# Mutations in a minibinder for 5-formyltetrahydrofolate cyclo-ligase

The target is 5-formyltetrahydrofolate cyclo-ligase from Burkholderiales.

Target sequence: MSPDSPTAIPTGAHGQDRAALRRELLARRERLEDRDTKDAALGAALLRKLIALRPACLGAYCAMRGEFDPLPILAQLARALPGVRFALPVVDARARRMRFVPWMPGDALQAGAYGIDEPAHAAATAEPDTLLVPCVGFVEAGLRLGYGGGYYDRYLAGRSEVYTIGLAYAACELDDLRAEPHDQLLDLILTETGAHGLDADAADSQG

Starting binder: MEEFFEEFEKLAKEGKLSEFAKLLKKFVNEYVKEKVFKGDEEFLKELKEKLEKIVEKAPNIETFLLIVYQILKKR

A model of the two together, with the target as the first chain:
């Protein structure tokens, strides 16, 4: 049993290998303790933020193993703000791109690229004004470490008006992460212990 | 660069932290990263000087400098 840490991983490896770092963080995420409590805290913080934001179209994601699952929060948001539209990603692995398609809580899902669930009826493309972004790791400034495919970075290139919320567990905070040219800085990163990034609320983030 | 800094100054004077943060994200993602990764030292010096001039109106100077610093560590 390891204590949860809101601080970055204490490895100062020179010449960081992102693949190795991903493996370490993914393993740590798989071994998280008190996950139900953490999910409740992160979900509550996310819901409060989304109600305050009042998105017109919220893009989310279908959680892979170990990720925080935002879909129950979307169901709660739909009840709190009935006019909000939702979208989920559809991955085109050949083009190495994704697009967002309309979806409402309760709509059917099907397996898509990489085994990631997607809406069963992929019709018109949606354009979210707010996007939830899964993070393998992150730093205080709002730079995230993703899975390595660059799908969110490619989607967000040229879409700086989209408000972005990274979702991660506090144990996956990094002390340092060297930026790469295509990395897109996020507006906010939420964890079960607080907020990080440029738009972090002072009440939720005490750095 | 000048049009961004005109708006930065306006938002700083009005104390609009979230709007300042959103504009800074756009500036970094759309403009600064290319210059940093190309090693444009004159741009980086000018950027630092301009940010320092308006930082007293920003609620958290450390947050803004950490963002630029994080990007610069790639060099």
């Amino acid at each position: 049993m390891s204590p949860d840490s809101p601080t970055a991983i204490p490895t100062g490896a020179h010449g960081q290998d992102r693949a190795a770092l991903r493996r370490e963080l993914l393993a740590r995420r798989e071994r998280l303790e008190d996950r139900d409590t953490k999910d409740a805290a992160l979900g509550a913080a996310l819901l409060r933020k989304l109600i305050a934001l009042r998105p017109a179209c919220l893009g989310a994601y279908c959680a892979m193993r170990g990720e925080f699952d935002p879909l129950p929060i979307l169901a709660q948001l739909a009840r709190a703000l009935p006019g909000v539209r939702f979208a989920l990603p559809v991955v085109d692995a050949r083009a190495r791109r994704m697009r967002f398609v309309p979806w409402m809580p309760g709509d059917a899902l099907q397996a898509g690229a990489y085994g990631i669930d997607e809406p069963a009826h992929a019709a018109a493309t949606a354009e979210p004004d707010t996007l939830l972004v899964p993070c393998v790791g992150f730093v205080e400034a709002g730079l995230r470490l993703g899975y390595g495919g660059g799908y969110y970075d490619r989607y967000l290139a040229g879409r700086s008006e989209v408000y972005t919320i990274g979702l991660a567990y506090a144990a996956c905070e990094l002390d340092d992460l060297r930026a790469e040219p295509h990395d897109q800085l996020l507006d906010l990163i939420l964890t079960e212990t607080g907020a990080h990034g440029l738009d972090a609320d002072a009440a939720d983030s005490q750095g | 660069m000048e049009e961004f800094f005109e708006e930065f100054e306006k938002l700083a004077k009005e104390g609009k932290l979230s709007e300042f943060a959103k504009l800074l994200k756009k500036f970094v993602n759309e403009y600064v990263k290319e210059k940093v990764f190309k090693g444009d030292e004159e741009f980086l010096k000018e950027l630092k000087e301009k940010l320092e001039k308006i930082v007293e109106k920003a609620p958290n100077i450390e947050t803004f400098l950490l963002i630029v610093y994080q990007i610069l560590k790639k060099r």

Nothing here is measured in a laboratory: every structure and outcome is a computed prediction.

## Helices 2 and 4

Round 1 combines the binder mutations Lys26Ala and Ile67Val. Lys26, in helix 2, rests against the target's Ser160, and Ile67, in helix 4, against its Ala141, Leu185 and Leu198. The variant ranks far lower than the start and has no reliable pose. Shorter side chains may leave gaps at the interface, though neither mutation can be singled out.

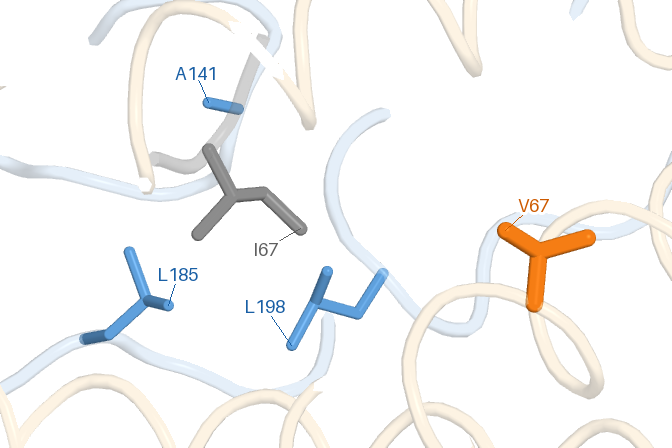
Ile67Val on the earlier pose, near target Ala141, Leu185 and Leu198, with the old side chain gray, the new one orange and target residues blue. Throughout, dashed lines are the polar contacts of just the one model drawn; some don't hold up in repeat predictions, and the text doesn't count them.

Round 2 pairs Ala21Met with Lys25Glu. Ala21 touches the target's Leu198 and Asp199. Lys25 forms a salt bridge with target Asp187, hydrogen-bonds to the backbone of Ser160 and Val162, and lies along Leu185, Leu186 and Leu198. The modelled interaction gets much weaker, and the binder's placement becomes uncertain. Glutamate would repel Asp187 and cannot donate those hydrogen bonds, but the bulkier methionine may also contribute.

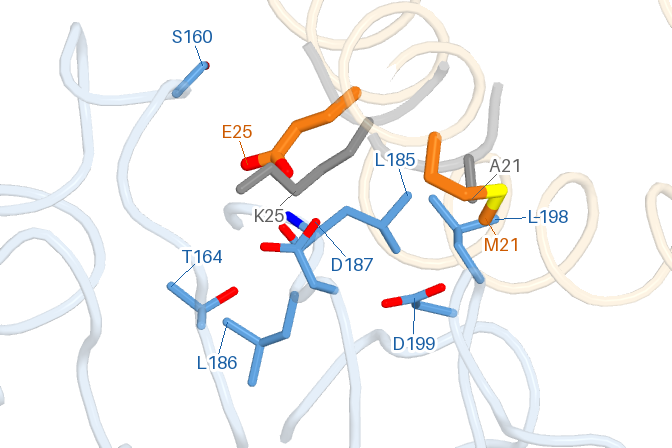
Lys25Glu and Ala21Met on the earlier pose, near target Ser160, Leu185, Asp187, Leu198 and Asp199.

Round 3 tests Lys33Glu, replacing a helix 2 lysine that hydrogen-bonds to the backbone of target Pro181 and Asp183. The design ranks far lower, with no dependable docking. Backbone carbonyls need a donor, so the likely cause is the exchange of an amine for a carboxylate.

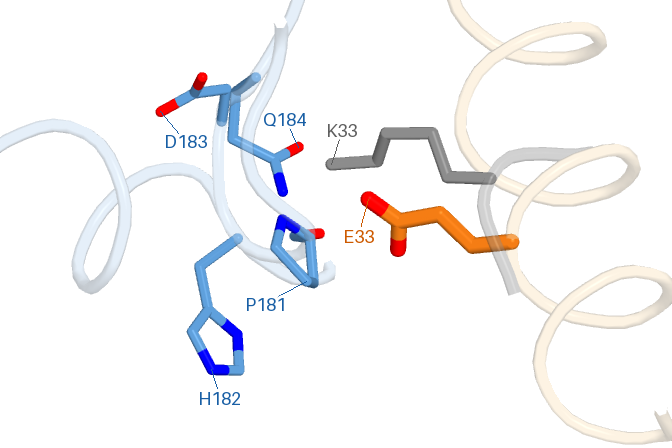
Lys33Glu on the earlier pose, beside target Pro181, His182, Asp183 and Gln184.

## The C-terminal loop

Round 4 introduces Lys74Tyr at a residue that only grazes the target's Ala179. The ranking is essentially unchanged, and the start remains the best design so far. The tyrosine leans on target Arg178, while binder Lys22 loses contact with target Tyr163. The new packing appears to offer no net gain.

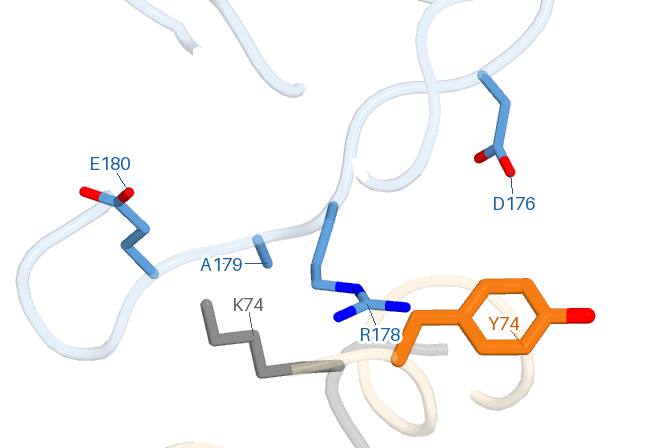
Lys74Tyr near target Asp176, Arg178, Ala179 and Glu180.

## Along helix 2

Round 5 combines Asn29Tyr and Lys33Ile. Asn29 sits against target Gln184 and Leu185 and hydrogen-bonds to the latter's backbone, next to the backbone bonds made by binder Lys33. A much weaker modelled interaction results, without a credible pose. Isoleucine cannot donate a side-chain hydrogen bond and tyrosine may be too large, although their effects are not separated here.

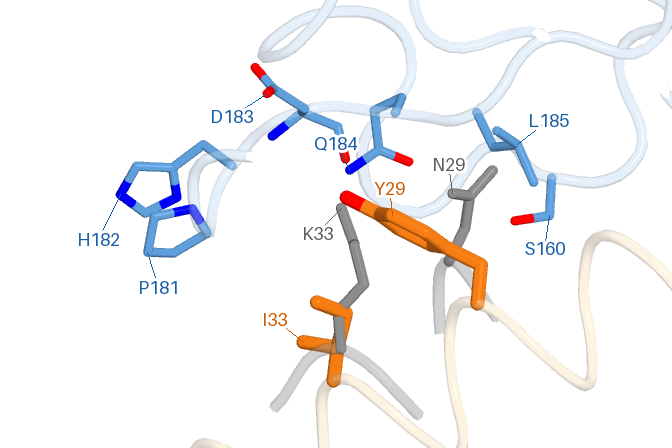
Asn29Tyr and Lys33Ile on the earlier pose, near target Ser160 and Pro181 through Leu185.

In round 6, Lys25Tyr replaces the lysine that pairs with target Asp187 and bonds to the Ser160 and Val162 backbone. This variant ranks far lower and cannot be placed with confidence. Since a neutral ring is not tolerated, the position probably needs lysine's positive charge and flexible reach, beyond simply avoiding an acid.

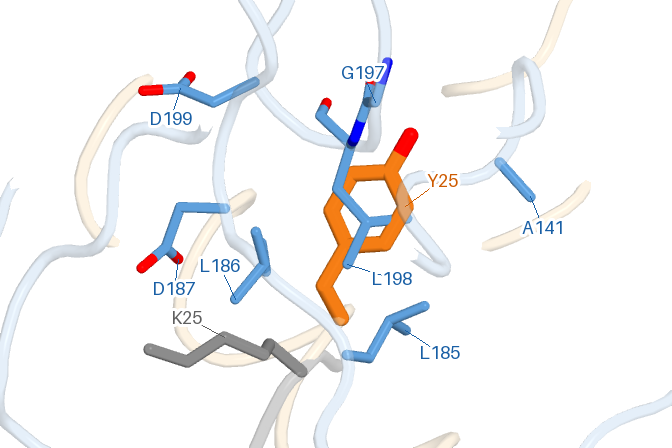
Lys25Tyr on the earlier pose, near target Leu185, Leu186, Asp187 and Leu198.

Round 7 makes Leu24Phe and Phe37Glu together. Leu24 contacts the target's Leu198, and Phe37 covers its Ala179, Glu180 and Pro181. The modelled interaction weakens sharply, leaving the pose unresolved. Glutamate gives up the ring's packing and brings negative charge near target Glu180, while phenylalanine may crowd position 24. Either could be responsible.

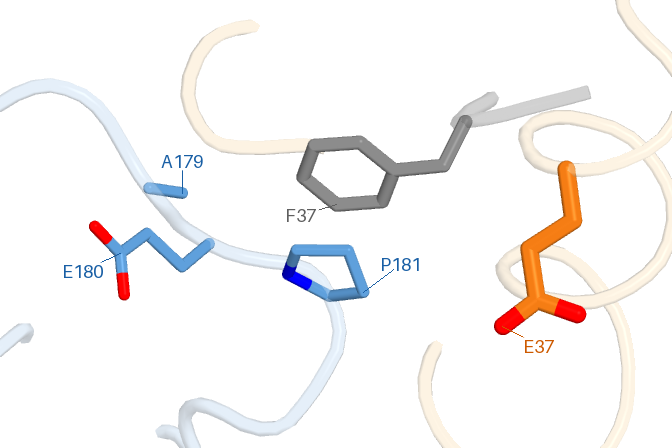
Phe37Glu on the earlier pose, facing target Ala179, Glu180 and Pro181.

Round 8 isolates Asn29Tyr, at the asparagine bonded to the target's Leu185 backbone. It ranks far lower, again with no reliable pose, so this mutation alone is enough to explain round 5. A compact amide probably fits against the target's main chain where a long aromatic side chain cannot.

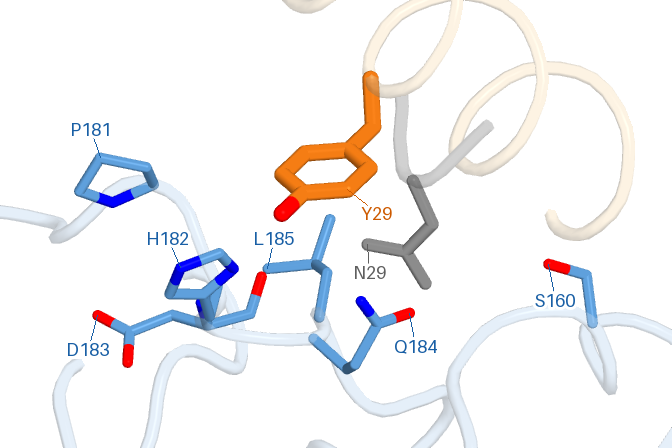
Asn29Tyr on the earlier pose, near target Ser160, Asp183, Gln184 and Leu185.

With Phe37Lys, round 9 puts a positive charge in place of the ring lying on target Ala179, Glu180 and Pro181. The modelled interaction gets far weaker, and no clear docking emerges. Variants with either charge here fare poorly, which suggests that the flat, nonpolar surface matters more than pairing with Glu180.

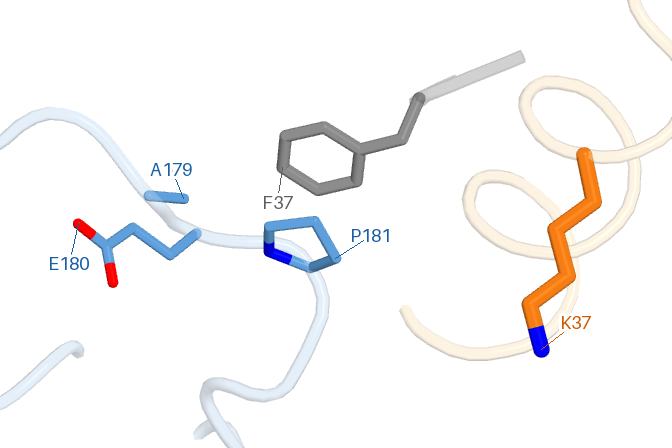
Phe37Lys on the earlier pose, facing target Ala179, Glu180 and Pro181.

Round 10 applies Leu24Pro to the leucine that touches target Leu198. The variant falls far lower in the ranking and lacks a trustworthy pose. Besides shrinking a hydrophobic side chain, proline likely distorts helix 2 immediately before binder Lys25. None of these helix 2 mutations is kept.

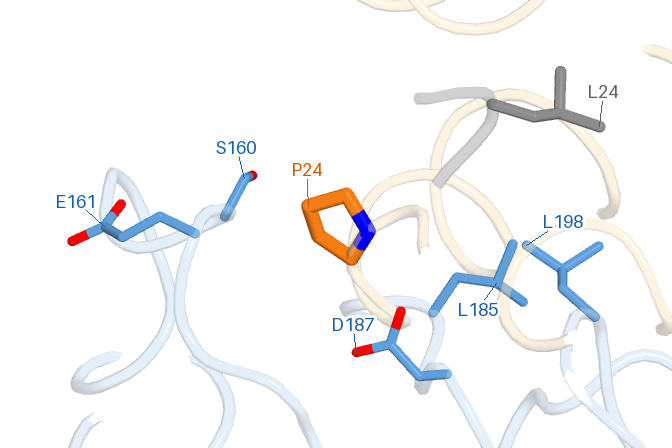
Leu24Pro on the earlier pose, near target Leu185, Asp187 and Leu198.

## Helix 4 and the margins of the interface

Round 11 tests Thr63Glu in helix 4, where threonine contacts the target's Leu198. The design ranks higher and becomes the best design so far. Glu63 lies against target Asp201, a meeting of like charges that does not explain the gain. Elsewhere, binder Phe64 and Ile71 now reach target Leu198 and Leu185, respectively, and binder Lys26 forms a salt bridge with target Glu161. The benefit may therefore come from a shift in how the helices sit.

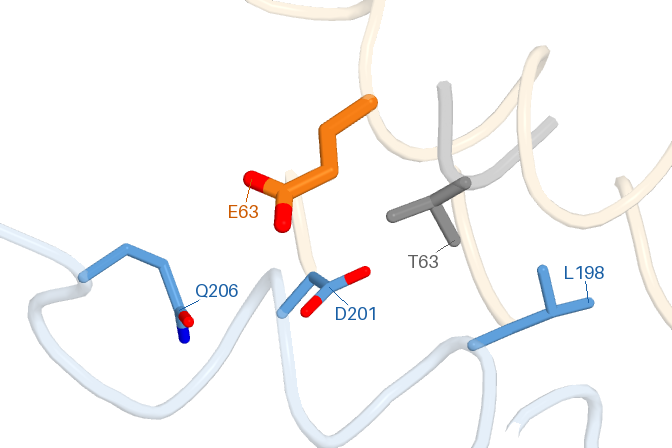
Thr63Glu near target Leu198, Asp201 and Gln206.

Round 12 adds Lys22Arg and Leu51Phe to that design. Lys22 rests on the target's Tyr163, whereas Leu51, in helix 3, has no lasting contact with the target. The modelled interaction gets stronger, and both mutations are carried forward. Arg22 keeps the Tyr163 contact and Phe51 stays off the interface, so the contacts give no clear reason. Arginine's flat guanidinium group may suit the aromatic ring, or phenylalanine may steady the binder's fold.

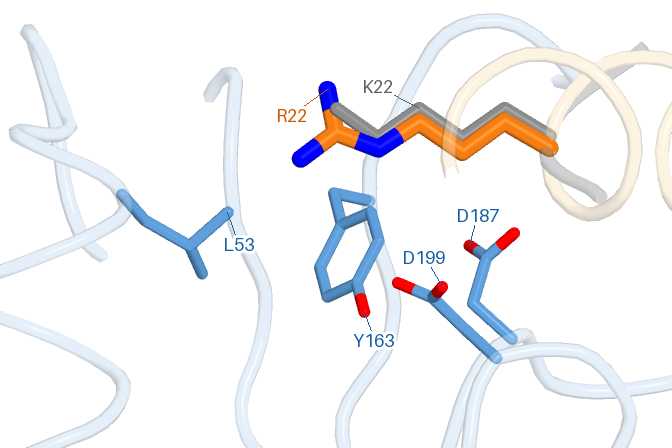
Lys22Arg with target Leu53, Tyr163, Asp187 and Asp199.

Round 13 makes Lys74Ile in the C-terminal loop. In the best design so far, Lys74 lies against target Asp176 and forms a salt bridge with it. The variant ranks higher, and the mutation is kept. Ile74 makes no persistent target contact, but binder Lys73 takes over the salt bridge, while binder Ala21 loses touch with target Asp199. Possibly Lys73 is the better-placed partner for Asp176.

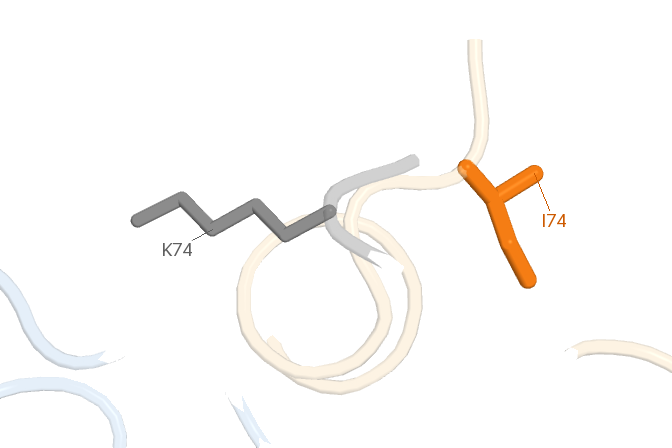
Lys74Ile, with the old binder laid onto the new pose and no target residue close enough to be drawn.

## Helix 2 beside the target's Leu198 and Asp199

Round 14 combines Ala21Lys with Glu46Lys. Ala21 touches target Leu198, and Glu46, in helix 3, has no regular target contact. The modelled interaction stays about as strong, and neither mutation is adopted. Lys46 remains off the interface, while Lys21 forms salt bridges with target Asp199 and Asp201, and binder Arg22 bonds to the target's Glu161 backbone. However, binder Ser18 loses its hydrogen bond to Asp199, and binder Leu24 and Phe64 leave Leu198. The gains and losses seem to cancel.

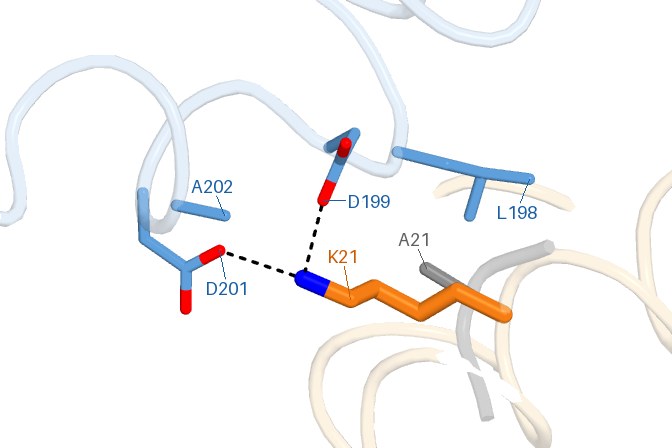
Ala21Lys near target Leu198, Asp199, Asp201 and Ala202.

Round 15 tests Ala21Lys alone, again replacing the small side chain against target Leu198. The ranking holds about level, so the best design so far stands. Lys21 keeps the Leu198 contact, and the same salt bridges and Arg22 hydrogen bond appear. Binder Ser18 again loses target Asp199, and this time binder Val68 leaves Leu198. The lysine appears to displace existing interactions as it adds its own.

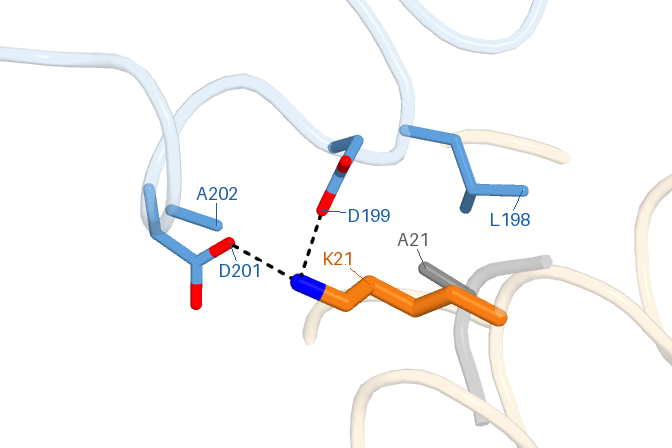
Ala21Lys as a single mutation, near target Leu198, Asp199, Asp201 and Ala202.

## What the target wants from a binder

The best design overall comes from round 13 and carries Lys22Arg, Leu51Phe, Thr63Glu and Lys74Ile. It ranks far higher than the start, and its interface is predicted with confidence.

Final binder: MEEFFEEFEKLAKEGKLSEFARLLKKFVNEYVKEKVFKGDEEFLKELKEKFEKIVEKAPNIEEFLLIVYQILKIR

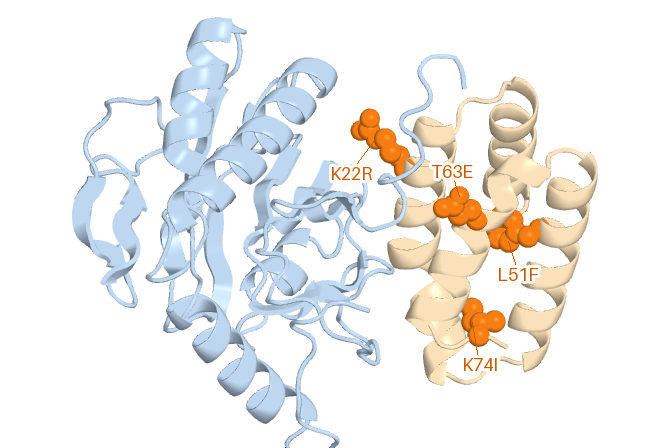
The final complex, with the target pale blue, the binder pale orange and side chains that differ from the start as orange spheres.

The predictions favor an unbroken helix 2 that offers hydrogen bonds to the target's loop backbone. Binder position 25 suits a flexible, positive donor beside target Asp187, position 29 a compact amide at target Leu185, and position 33 a lysine reaching target Pro181 and Asp183. Position 37 suits an aromatic ring over the target's Ala179 to Pro181.

The favored design also covers the target's Ala141, Leu143, Leu185 and Leu198 with nonpolar side chains from binder Leu24, Val28, Phe64, Ile67, Val68 and Ile71, though most of these are untested individually. At the margins, the predictions prefer Glu63, apparently for indirect reasons, Arg22 together with Phe51, and Ile74, which leaves target Asp176 to binder Lys73.

They disfavor proline at binder position 24, tyrosine at 25 or 29, glutamate at 33 and lysine at 37. Variants with glutamate at 25 or 37, or with both 26 and 67 shortened, also rank far lower, although those mutations are tested only in pairs. Extra salt bridges from position 21, which come at the cost of existing contacts, bring no predicted gain in binding.